# Reading an Antibody Interface on a DUF1993 Domain-Containing Protein

The target is a DUF1993 domain-containing protein from Chitinibacteraceae; the chain shown may be one domain of it. The binder is an antibody Fv with a heavy chain (HC) and a light chain (LC).

Target: MFDYYQLTVPVYNRALNQLAHLLDKAAEFAAHKKISDETMLGLRLAPDMFNLTKQVQIVCDNAKYCVARLSGVTAPVHEDDEKTFADLQRRIVATQEFIESLSEHDFKDAAGKTITLSFLPDHPMSADFYLLSFVQPNFYFHLTTAYAILRSNGVDIGKQDYMGQV

Starting binder: VH: EVQLVESGGGLVQPGGSLRLSCAASGFDFGQYNMNWVRQAPGKGLEWVGFIRNLQSGETTEYSTSVKGRFTISRDNSKNTLYLQMNSLRAEDTAVYYCARSNHLVSHAFWGQGTLVTVSS VL: DIQMTQSPSSLSASVGDRVTITCRASSSVSSVHWYQQKPGKAPKLLIYDTSYLRSGVPSRFSGSGSGTDYTLTISSLQPEDFATYYCQQFSSNRYTFGQGTKLEIK

The two are predicted to dock like this:
């Protein structure tokens, strides 16, 4: 029996704190090098991959909708309109406030849920498959990509900035 | 759910010492900057100081009114924030709150407070 | 330290009124946070970073401002809004609260 609360809320909240930390380091780097927020937020690993802004938006959305779908609680809508590092930090805070508003009781029925995503209507998923094989891998893919965009562009970050203290 | 519970308040003589605790639960305590905020009876809120998270080196900052007399510390293994108050004065009489900062530096989570009375 | 001065220090108003509380910093700050406090309770964050409503805060609350001058507005006062309101800034590794504005029902 999975503890769907313990596998989501504190896990995502910790990872989102590290994303906020990575973005702080990026903003310091940009200020020192006199690089605009627009330029930094537009960076991407490859021409056909999402830029930093979109990576952060997707990380937050994966955490938000994961806990919403497993709990049945309605998630707040966050507009995809960030232009600055401060805007991205506000999205992270809003996401954390939503996921931290949930309690273990909100997940009591998670194990019995079937998750069908609107963009994949023919692919129902069990709660455990959705969590372990879909949304968590997707969350970490985009989080790691955000890290890699920053690291490859010279921001002074390493594995411990990504993982946090253990 | 995030919870903060202060304890250790009480009556103390001027010049005395007292140690407050704030027990934290429902979140990864070591990742957060933690604050003490006080409120004298019938008065406004006054920030006392904070201690930074582990990643930022757990350094401290204090208001000018308490610097040199108060020491903030934390024990991340016990999820506990501390305030050591020395050389207490009558004007230190207040309800003391602990509060968690977010990375936009606002205080979204507060304890219920503990009363410290400094009186002869 | 930067001083935050709230105006007015107290205010009586009726349900349905539009209420504006101001907060002036002694020198320029980047943003202000707003808190509501009811007697015997801990403060509650309403607005962070000048204008952003915390989740669950009614849309009748709004914040604005820049530099040294910041405002909290309640567009249509409700019975549950009678409380004391505090502004707060952070700069130079220090927080400063305003002295508070007590809002009472007429």

Residues are numbered sequentially along each chain, not by an antibody scheme. Both the complexes and their binding outcomes are computed from modelled interfaces; nothing here is measured.

The site is mostly helical. In the starting model, HC D28, Q31 and Y32 meet target R14, N13 and N17, while HC Q55 reaches target Q18 and H21. HC R100 pairs with target E100, and HC H103 and L104 cover target Q89 and V93. LC Y48, D49, Y52 and R54 lie over target R90, V93 and E97. Each candidate below is compared with the parent, the best design so far.

**Problems and solutions**

Candidate 1. How does the LC Y48→E variant stack up against the parent on predicted binding?

Result: Far behind it, by prediction; the parent stays. LC Y48, a framework residue beside CDR-L2, packs on target V93 in the parent. With E48 the model settles on no reliable placement, so no new contacts can be read. A likely reason is that a charged carboxylate is a poor replacement for an aromatic ring against a valine.

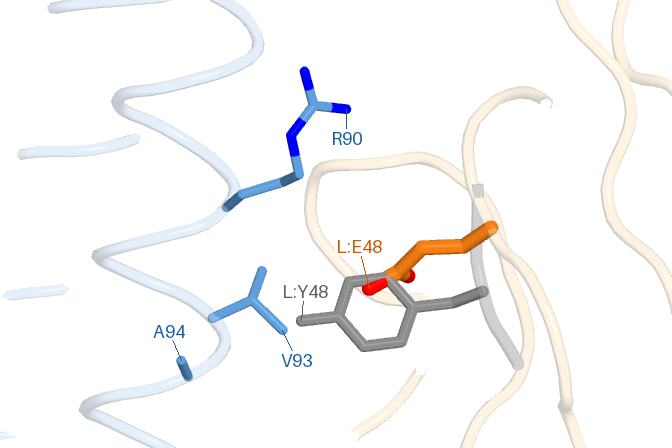
Close-up of LC Y48→E near target R90, V93 and A94, with the old side chain gray, the new one orange and the target's residues blue. Throughout, dashed lines are the polar contacts of just the one model drawn; a bond that most other predictions lack is treated as absent in the text.

Candidate 2. Are HC Q55→K and HC S106→G, made together, deleterious to predicted binding of the target?

Result: Yes, strongly deleterious by prediction; the parent stays. HC Q55, in CDR-H2, hydrogen-bonds to target Q18 and H21 and packs on H21. HC S106, in CDR-H3, has no steady target contact. The changed complex has no dependable pose. Lysine's longer, charged side chain may not replace the glutamine's contacts, but the two substitutions are not separated.

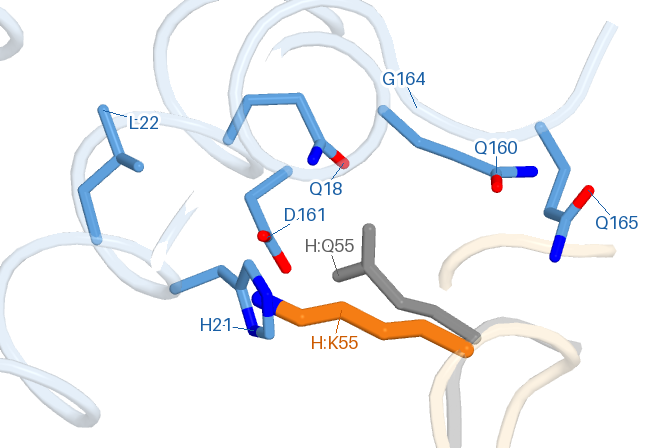
Close-up of HC Q55→K, laid onto the earlier design's pose, with target Q18, H21, L22, Q160, D161, G164 and Q165.

Candidate 3. Does LC Y52→F make this binder a better predicted binder?

Result: No, a worse one by prediction; the parent stays. LC Y52, in CDR-L2, both packs on target R90 and hydrogen-bonds to it. F52 keeps the packing but, lacking the hydroxyl, loses the hydrogen bond. That missing polar contact is the probable cost.

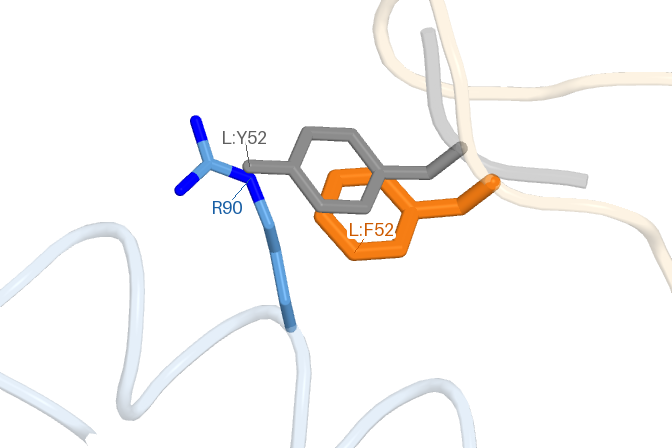
Close-up of LC Y52→F beside target R90.

Candidate 4. How does the HC V105→T variant stack up against the parent on predicted binding?

Result: Ahead of it, by prediction; V105→T is carried forward and this design becomes the parent. Residue 105, in CDR-H3, has no steady target contact as valine or as threonine. Elsewhere, HC V2 now packs on target E100. The contacts do not clearly explain the gain; an effect on the loop itself is possible but not shown.

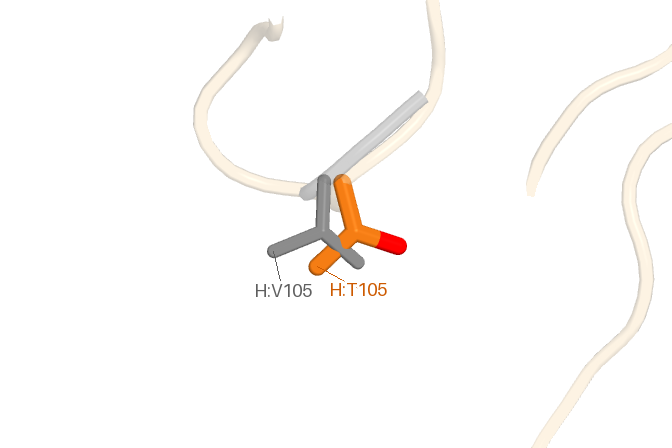
Close-up of HC V105→T, where no target residue is close enough to be drawn.

Candidate 5. Are LC Y48→D and LC R54→H, made together, deleterious to predicted binding?

Result: Yes, strongly deleterious by prediction; the parent stays. In this parent, LC Y48 packs on target R90, and LC R54, in CDR-L2, forms a salt bridge with target E97. Neither new side chain can be placed with confidence. Losing the aromatic ring and replacing a firmly charged arginine with a weakly basic histidine could both hurt, but the pair cannot be divided.

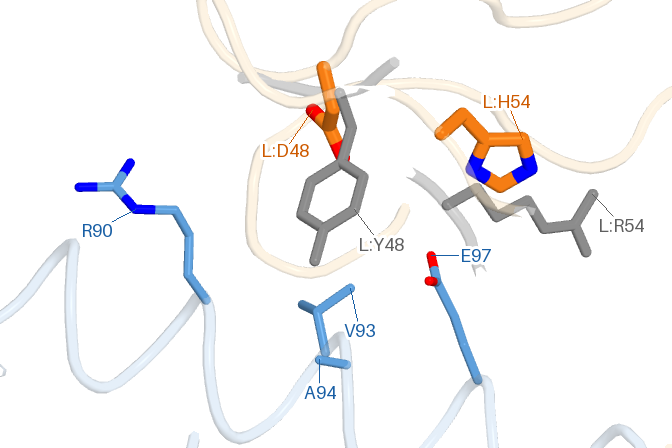
Close-up of LC Y48→D and LC R54→H with target R90, V93, A94 and E97.

Candidate 6. Does HC L104→G make this binder a better predicted binder?

Result: No, a far worse one by prediction; the parent stays. HC L104, in CDR-H3, packs on target Q89, R90 and V93. Glycine has no side chain to fill that space, and the modelled complex loses its definition. The loss of nonpolar packing is the natural inference, since this substitution stands alone.

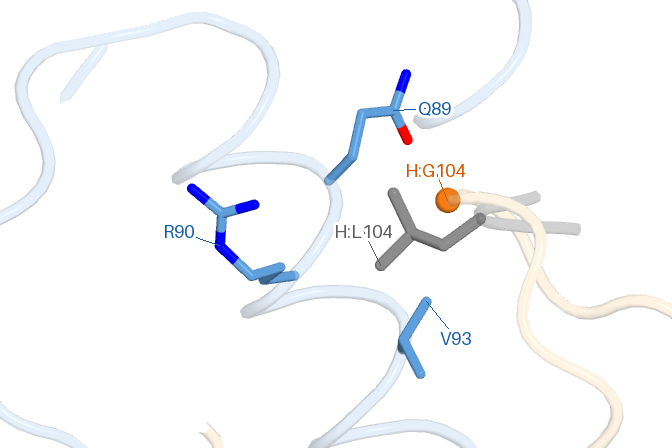
Close-up of HC L104→G with target Q89, R90 and V93.

Candidate 7. How does the variant with HC R100→Y and LC R54→K stack up against the parent on predicted binding?

Result: Far behind it, by prediction; the parent stays. HC R100, in CDR-H3, forms a salt bridge with target E100, and LC R54 forms one with target E97. The model gives no trustworthy position for either replacement. Tyrosine cannot supply the positive charge at HC 100, a plausible source of trouble; lysine at LC 54 keeps its charge, yet its own effect remains unknown here.

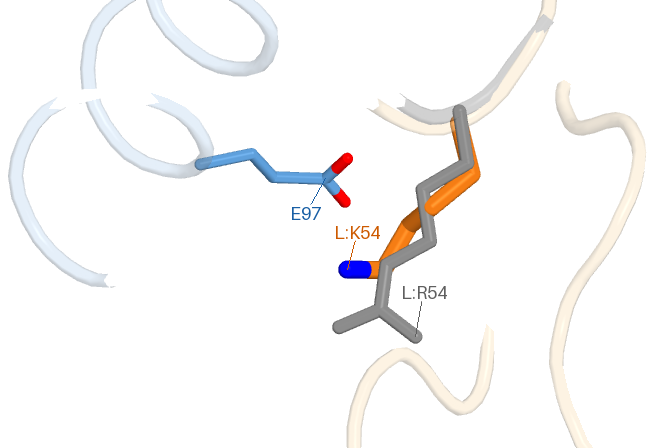
Close-up of LC R54→K, laid onto the earlier design's pose, with target E97.

Candidate 8. Is HC R100→S deleterious to predicted binding of the target?

Result: Yes, strongly deleterious by prediction; the parent stays. The same HC R100 is now tested alone. Serine is short and uncharged, so it cannot form the salt bridge with target E100, and the interface is again poorly defined. The result suggests that a positive charge matters here.

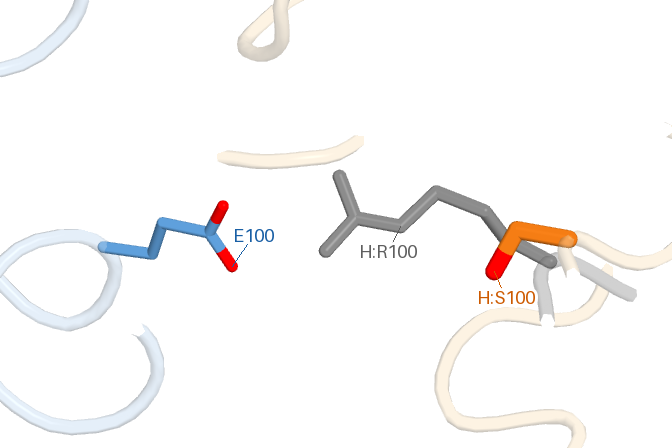
Close-up of HC R100→S with target E100.

Candidate 9. Do HC Y32→F and HC F109→L together make this binder a better predicted binder?

Result: No, it is about the same by prediction; the parent stays. HC Y32, in CDR-H1, hydrogen-bonds to target N13 and N17; F32 packs on N17 instead. HC F109, in CDR-H3, only grazes target E100, and L109 makes no steady contact. HC Q31 gains a hydrogen bond to the backbone of target R14, which may offset the lost ones, although the two substitutions cannot be judged separately.

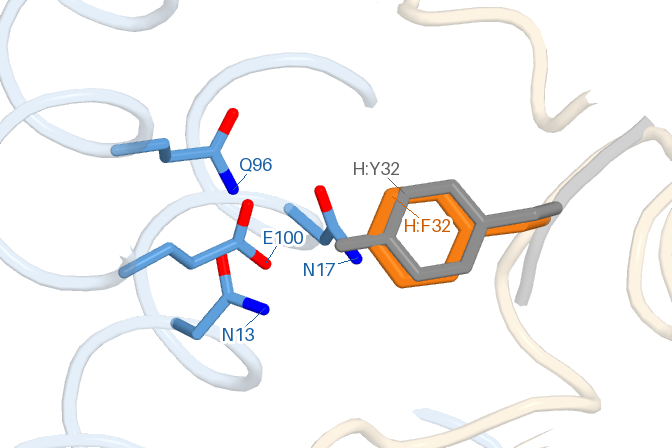
Close-up of HC Y32→F with target N13, N17, Q96 and E100.

Candidate 10. How does the LC Y48→W variant stack up against the parent on predicted binding?

Result: Ahead of it, by prediction; Y48→W joins V105→T in the new parent. Where LC Y48 packs on target R90 alone, W48 packs on R90, V93 and A94. The larger aromatic surface probably accounts for the gain. It comes despite the loss of HC V2 packing on target E100 and of the LC Y52 hydrogen bond to target R90.

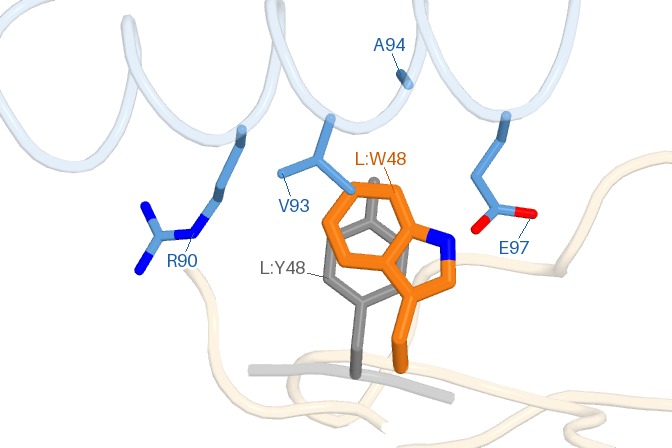
Close-up of LC Y48→W with target R90, V93, A94 and E97.

Candidate 11. Are HC D28→S and LC W48→I, made together, deleterious to predicted binding?

Result: Yes, strongly deleterious by prediction; the parent stays. HC D28, in CDR-H1, has a salt bridge with target R14, while S28 has only marginal contact with it. LC I48 touches target V93 and E97 lightly, in place of tryptophan's broad packing. HC F109 also loses its packing on target E100, though LC Y52 gains packing on A94. Reduced contact at both sites fits the decline, without showing which substitution matters more.

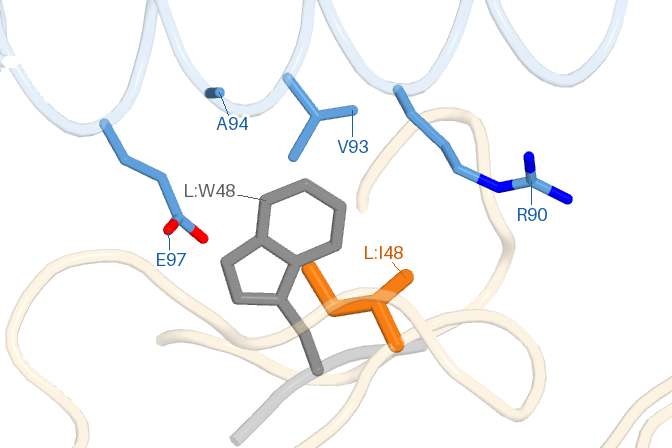
Close-up of LC W48→I with target R90, V93, A94 and E97.

Candidate 12. Do HC D28→T and HC L54→T together make this binder a better predicted binder?

Result: Yes, by prediction; both substitutions are carried forward into the new parent. T28 gives up the salt bridge with target R14 but packs on that residue. In CDR-H2, L54 packs on target Q165, whereas T54 has only slight contact. HC Q55 also loses its hydrogen bond to target Q18. The listed contacts do not explain the improvement, and neither threonine can claim it alone.

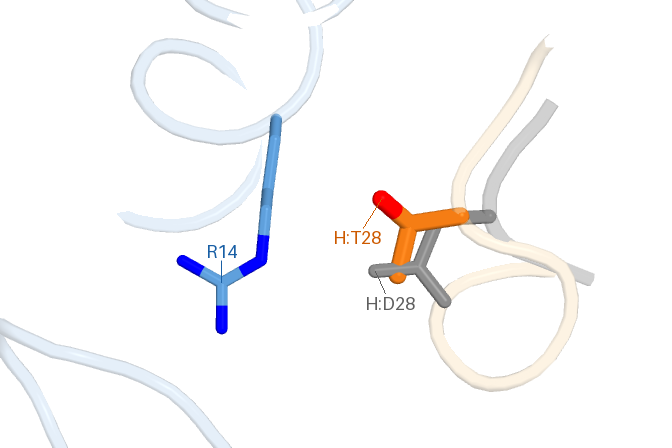
Close-up of HC D28→T with target R14.

Candidate 13. How does the variant with HC L104→S and LC R54→Y stack up against the parent on predicted binding?

Result: Far behind it, by prediction; the parent stays. HC S104 hydrogen-bonds to target E97 but loses leucine's packing on Q89, R90 and V93. LC Y54 packs on E97 without the former salt bridge. Contacts from HC E1 to target Y5, T28 to R14 and Q55 to H21 disappear too. Swapping a nonpolar side chain for a small polar one is a likely contributor, but the pair is not resolved.

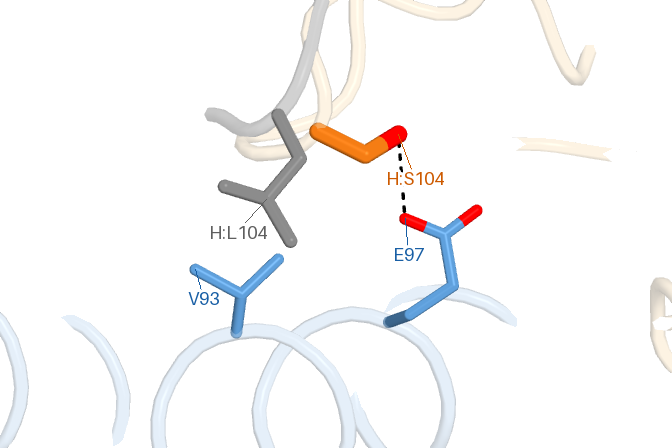
Close-up of HC L104→S, with the old binder laid onto the new pose, and target V93 and E97.

Candidate 14. Is LC D49→Y deleterious to predicted binding of the target?

Result: Yes, strongly deleterious by prediction; the parent stays. LC D49, in CDR-L2, forms a salt bridge with target R90. Y49 packs on target A86 and Q89 instead, and the whole pose shifts. HC Q31 gains contacts with P10 and N13, while HC E1 loses those with Y5, S103 and E104. The loss of a negative charge facing R90 is the simplest inferred cause.

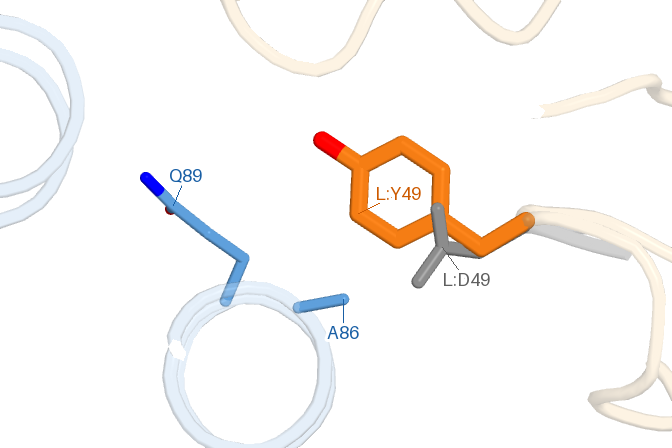
Close-up of LC D49→Y, with the old binder laid onto the new pose, and target A86 and Q89.

Candidate 15. Do HC T28→D and LC W48→Y together make this binder a better predicted binder?

Result: No, a far worse one by prediction; the parent stays. D28 restores the salt bridge with target R14, and LC Y52 regains its hydrogen bond to R90. Yet LC Y48 packs only on V93, and HC E1 loses contacts with S103 and E104. Reduced aromatic packing may contribute, but the two substitutions remain entangled.

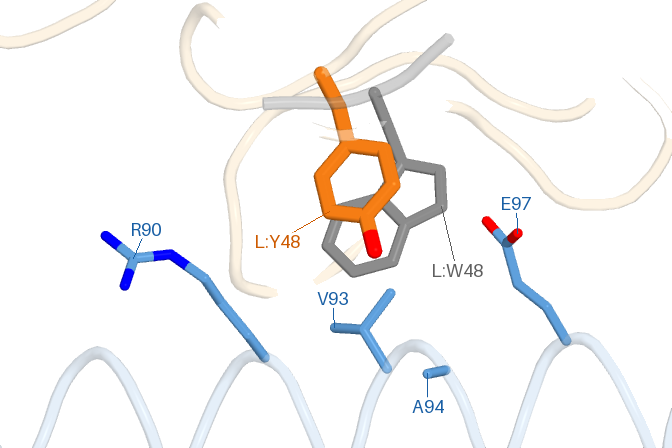
Close-up of LC W48→Y with target R90, V93, A94 and E97.

**The overall best**

The best design is the parent from candidate 12, carrying HC D28→T, L54→T and V105→T with LC Y48→W. It is predicted to bind far better than the starting binder.

Final binder: VH: EVQLVESGGGLVQPGGSLRLSCAASGFTFGQYNMNWVRQAPGKGLEWVGFIRNTQSGETTEYSTSVKGRFTISRDNSKNTLYLQMNSLRAEDTAVYYCARSNHLTSHAFWGQGTLVTVSS VL: DIQMTQSPSSLSASVGDRVTITCRASSSVSSVHWYQQKPGKAPKLLIWDTSYLRSGVPSRFSGSGSGTDYTLTISSLQPEDFATYYCQQFSSNRYTFGQGTKLEIK

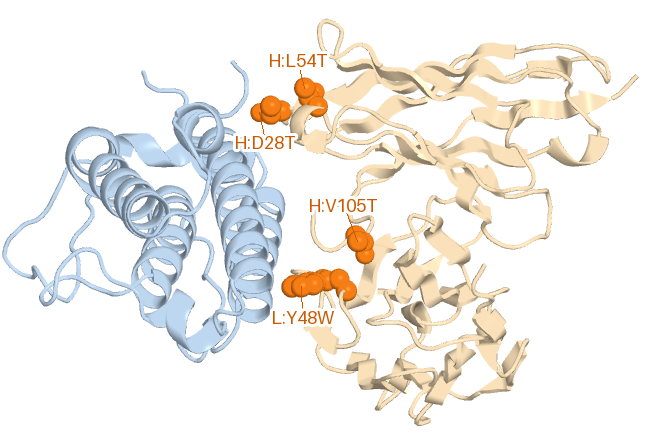
The whole final complex, with the target pale blue, the binder pale orange and the side chains that differ from the start shown as orange spheres.

**What this target wants from a binder**

The predictions favor a broad aromatic side chain at LC 48, over target R90, V93 and A94. Tryptophan beats tyrosine there when tested alone, and glutamate fails; aspartate and isoleucine appear only in losing pairs. They also favor opposite charges: HC R100 facing target E100, and LC D49 facing target R90. LC R54 facing E97 looks useful, but every change there came with another.

HC L104 should stay nonpolar and fill its space over Q89, R90 and V93; glycine fails alone, and serine fails in a pair. At LC 52, tyrosine is favored over phenylalanine in the starting background, although its hydrogen bond to R90 is absent from the final model. HC Q55 is best kept, with the caution that lysine was tested only alongside another substitution.

HC 28 is a warning against counting salt bridges: threonine belongs to a winning pair, while restoring aspartate belongs to a losing one. HC 32 seems to tolerate phenylalanine, again in a pair. HC V105→T helps without touching the target, so positions outside direct contact deserve testing too.